A binder for this site on the DUF2271 domain-containing protein from Paracoccaceae faced a mixed chemical problem. The surface, built largely from loops, placed aromatic and aliphatic side chains beside both acidic and basic ones, so covering its nonpolar parts meant accommodating charges of either sign. The structures and binding effects described here were computed, and would need experiments to confirm them.

Target sequence: MRAARRFLTLAAGAALAPWTGQGALAAQVQLDVTFPQIDAVPYYRPYLVAWLETPAGPQRTVATWYDTRLRDDIGTGFLKNLRHWWRATGKDLDLPIDAIAGPTRGPGSHALILSDQAAPLAGLAPGQYTLAVEVAREDGGSDLVRLPFDWTGSAVDTTARGGAELCSVRLRITP

Starting nanobody (VHH) sequence: QVQLVESGGGLVQPGRSLRLSCAASGYTSGIIGMAWYRQAPGKQRELVASIIRDGHTDYADSVKGRFTISRDNGKNTVYLQMNSLKPEDTAVYYCNVLLTDYWGQGTQVTVSS

Residues were numbered sequentially along each chain, not by an antibody scheme. Each variant was made from the current lead, initially the starting design.

## Variant 1: Y59Q and L99G

Together, Y59Q and L99G seemed to leave predicted affinity far lower. Binder Y59 in CDR2 had only grazed target R71, whereas L99 in CDR3 had nestled among target Y44, Y47, D67, F78 and E138, its backbone hydrogen-bonding to R45 and D67. The variant could not be placed reliably. Losing the leucine side chain was the likelier cause, though the substitutions were not separated.

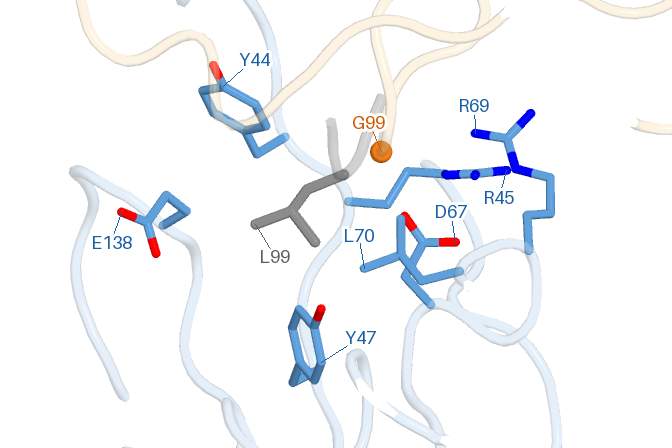
L99G near target Y44, Y47, D67 and E138, with the old side chain gray, the new residue orange and target residues blue. These views use one predicted model apiece and draw its polar contacts as dashes; the text follows the consensus of the predictions, so the two can differ.

## Variant 2: R53L

The R53L variant looked like a far worse binder than the current lead in the predictions. Binder R53 in CDR2 had formed salt bridges with target E138 and D139. Leucine offered no charge to this acidic pair, which probably explained why no dependable binding mode emerged.

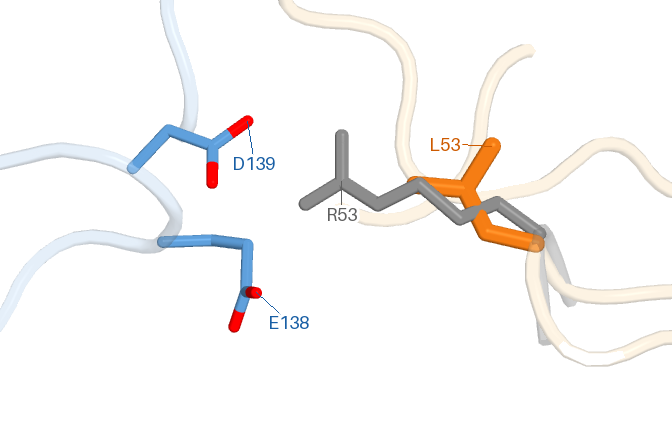
R53L laid onto the earlier pose, beside target E138 and D139.

## Variant 3: L98R

Computed binding strength for L98R seemed far lower than for the current lead. Binder L98 in CDR3 had rested against target L70, and with arginine the complex became uncertain. A long, charged side chain was presumably a poor partner for that nonpolar contact.

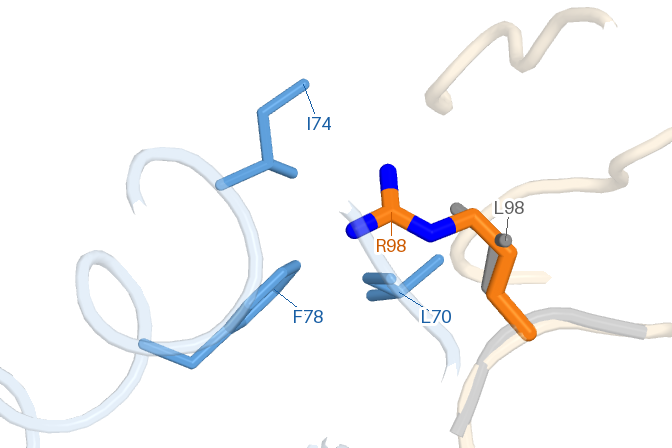
L98R laid onto the earlier pose, near target L70, I74 and F78.

## Variant 4: R53Y

Predicted binding after R53Y was far worse than that of the current lead, and no trustworthy arrangement was found. Tyrosine could donate a hydrogen bond but could not replace the salt bridges to target E138 and D139. Alongside R53L, this suggested that positive charge mattered more than bulk here.

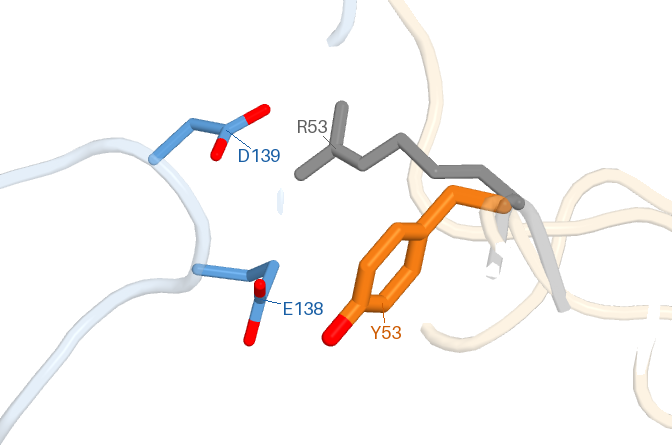
R53Y laid onto the earlier pose, beside target E138 and D139.

## Variant 5: L98E

With L98E, the binder's modelled hold on the target loosened sharply. Glutamate replaced the leucine that had met target L70, and the binder had no well-defined placement. Since both charges had now fared badly at this position, the cost of burying a charge against a nonpolar surface was a plausible explanation.

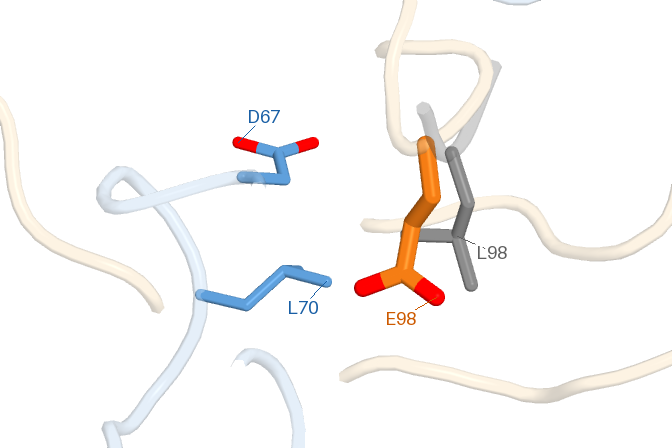
L98E laid onto the earlier pose, near target D67 and L70.

## Variant 6: T100S

What T100S produced was tighter predicted binding, and the variant became the current lead. Binder T100 in CDR3 had leaned on target Y44 and hydrogen-bonded through its backbone to target R69. Serine, one methyl group smaller, kept the hydrogen bond but gave up the Y44 contact. The contacts did not explain the gain.

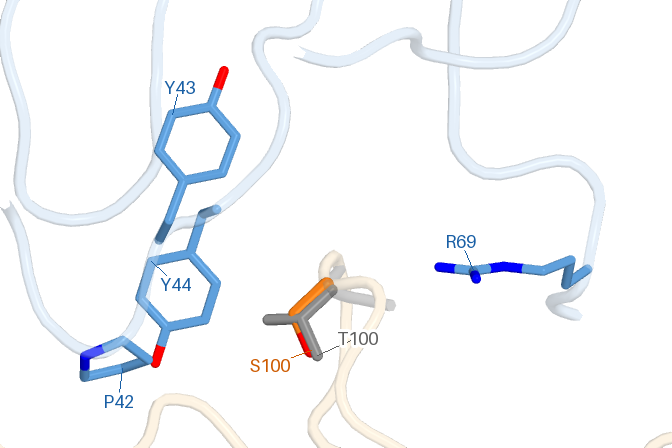
T100S with target P42, Y43, Y44 and R69.

## Variant 7: D58T and L98Q

D58T with L98Q appeared to leave computed affinity far lower. Binder D58 in CDR2 had lain against target R71 and I74 and formed a salt bridge with R71, while binder L98 had met target L70. No reliable complex remained. Removing the charge, making the leucine contact polar, or both could have been responsible.

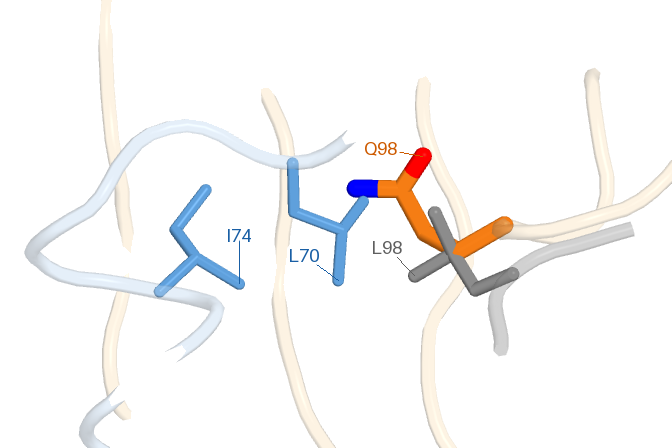
L98Q beside target L70 and I74.

## Variant 8: I52V and L98I

The variant with I52V and L98I was predicted to be a better binder than the current lead, and replaced it, retaining T100S. Binder I52 in CDR2 had only brushed target F78, whereas valine settled against it. Binder I98 kept the contact with target L70 and also reached F78.

Elsewhere, binder D61 gained a salt bridge to target R71, and target Y44 gained a contact with binder V97 and a hydrogen bond to the backbone of binder G30. Reshaping the side chains while keeping them nonpolar plausibly improved the fit around F78, but neither substitution could be credited alone.

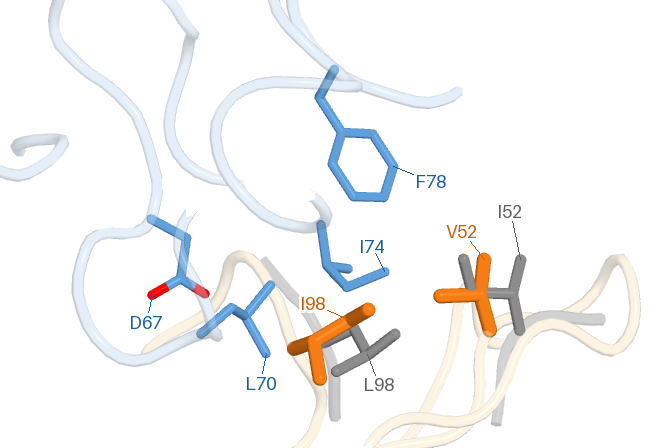
L98I and I52V with target D67, L70, I74 and F78.

## Variant 9: A35G

Predicted binding strength for A35G was far below that of the current lead. Binder A35 in CDR1 had made only marginal contact with target L70, too little to explain why the variant could not be positioned with confidence. Glycine may have loosened the nanobody's own structure.

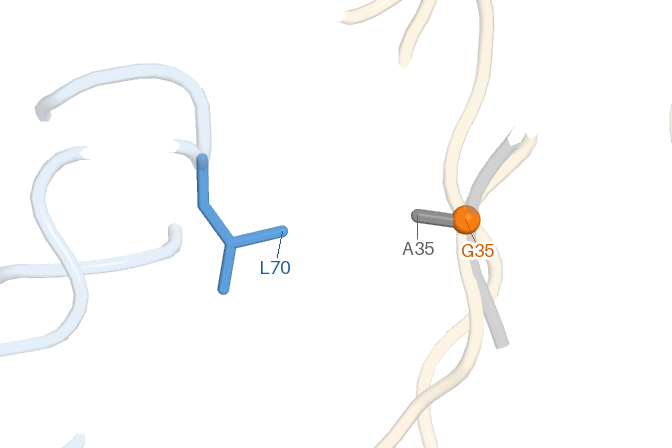
A35G laid onto the earlier pose, near target L70.

## Variant 10: N96L and L99A

Modelled binding after N96L and L99A was far worse than that of the current lead. In CDR3, position 96 traded a glancing contact with target R69 for equally light ones with I74 and F78. Binder A99 still met target Y44 and E138, but lacked leucine's contacts with Y47, D67 and F78 and its backbone hydrogen bonds.

The binder shifted, and its R53 lost the salt bridge to target E138. As with L99G, a small residue seemed unable to fill the site, although a second substitution again clouded the inference.

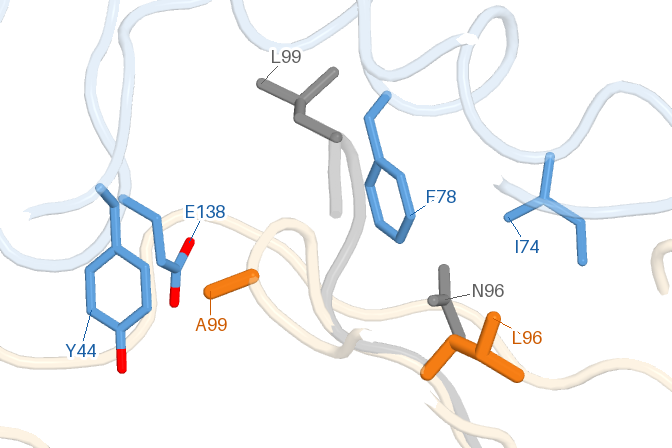
L99A and N96L near target Y44, I74, F78 and E138, with the old binder laid onto the new pose.

## Variant 11: I98L and S100T

With I98L and S100T, the predicted hold on the target loosened greatly. Binder L98 kept target L70 but lost F78. Binder T100 regained target Y44, while binder V97 and Y102 stopped resting against target Y44 and Y43, respectively. These reversions left only I52V, which evidently could not sustain the earlier gains by itself.

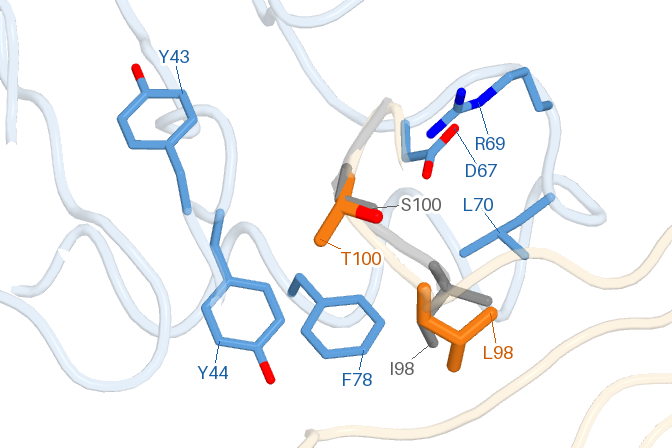
S100T and I98L with target Y44, R69, L70 and F78.

## Variant 12: R53S and Y102G

What R53S and Y102G produced was much weaker computed binding. Binder R53 had paired with target E138 and D139, and Y102 in CDR3 had covered target P42 and Y43, hydrogen-bonding to the latter's backbone. Neither replacement kept a consistent contact.

Salt bridges from binder D61 and D101 to target R71 and R69, respectively, also disappeared. New contacts elsewhere with target P42 and Y44 apparently did not compensate for stripping away two large side chains.

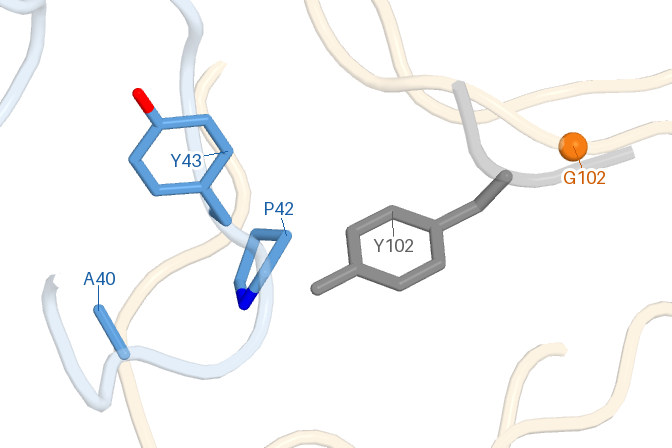
Y102G beside target A40, P42 and Y43.

## Variant 13: L99W and Y102V

L99W with Y102V seemed to leave predicted affinity far lower, and no credible complex emerged. Tryptophan may have been too large for leucine's niche by target Y44, Y47 and F78. Valine, meanwhile, lacked the ring and hydroxyl that tyrosine had offered target P42 and Y43. Either could have caused the drop.

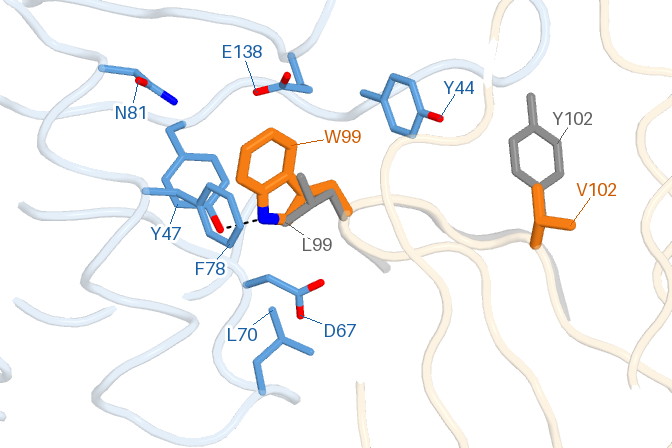
L99W and Y102V with target Y44, Y47, D67, F78 and E138.

## Variant 14: I32Y and S100T

The variant with I32Y and S100T was computed to be a far worse binder than the current lead. In CDR1, Y32 kept isoleucine's contacts with target Y44, F78 and E138, so these did not explain the result. Binder T100 again met target Y44, while binder V97 and Y102 lost their packing against target Y44 and Y43. That echo of variant 11 suggested that threonine disturbed CDR3, without excluding a cost from the bulkier Y32.

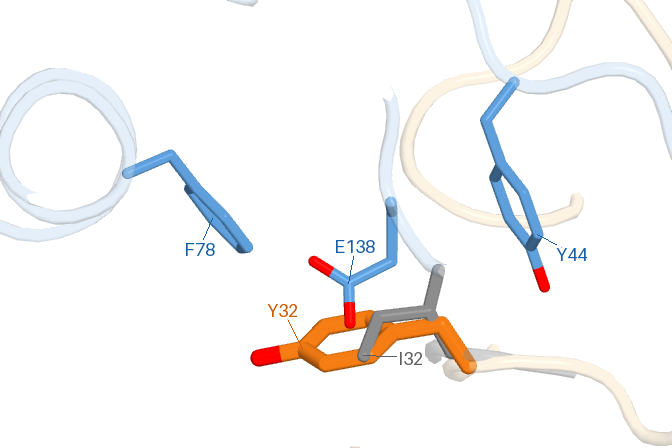
I32Y with target Y44, F78 and E138.

## Variant 15: S29F

Expected binding strength for S29F was far lower than for the current lead. Binder S29 in CDR1 had shared a backbone hydrogen bond with target V41, but phenylalanine made no lasting contact. The binder shifted, its T28 losing hydrogen bonds to V41 and its V2 leaving target P42. The large ring probably prevented the loop from lying close enough for backbone pairing.

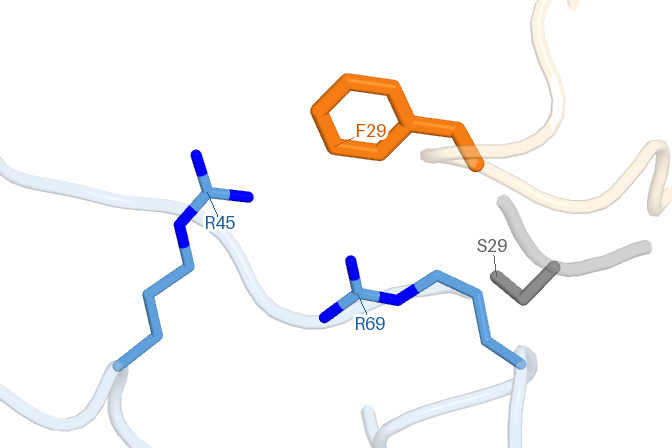
S29F with target R45 and R69, the old binder laid onto the new pose.

## The final design and the target's preferences

The best design was variant 8, carrying I52V, L98I and T100S. It was predicted to bind far better than the starting nanobody, with a confidently modelled interface.

Final sequence: QVQLVESGGGLVQPGRSLRLSCAASGYTSGIIGMAWYRQAPGKQRELVASIVRDGHTDYADSVKGRFTISRDNGKNTVYLQMNSLKPEDTAVYYCNVILSDYWGQGTQVTVSS

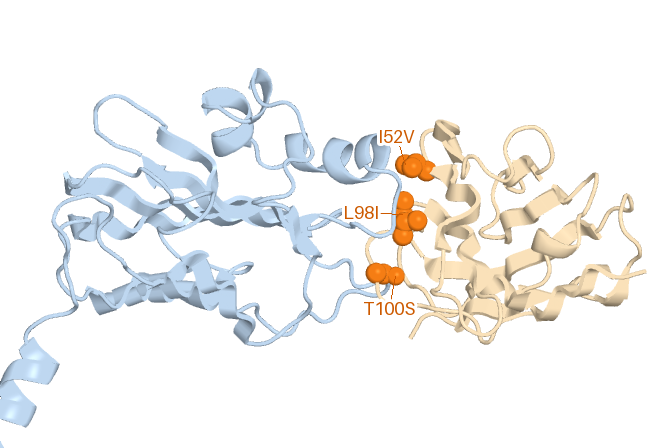
The final complex, with the target pale blue, the binder pale orange and the I52V, L98I and T100S side chains as orange spheres.

The predictions favored a centre of medium-sized aliphatic side chains on the binder: L99 among target Y44, Y47 and F78, I98 against L70 and F78, and V52 and I32 also meeting F78. Around it they favored complementary charges, most clearly binder R53 against target E138 and D139. Binder D58 and D61 paired with target R71, and binder D101 with target R45 and R69. Serine was preferred to threonine at binder position 100, and the best design followed the target's V41 to Y44 loop with T28, a small S29 and an aromatic Y102.

The predictions argued against charge at binder position 98, neutral replacements for R53, a bulky ring at 29 and glycine at 35. On the less direct evidence of paired substitutions, they also disfavored shrinking or enlarging L99 and removing the ring of Y102.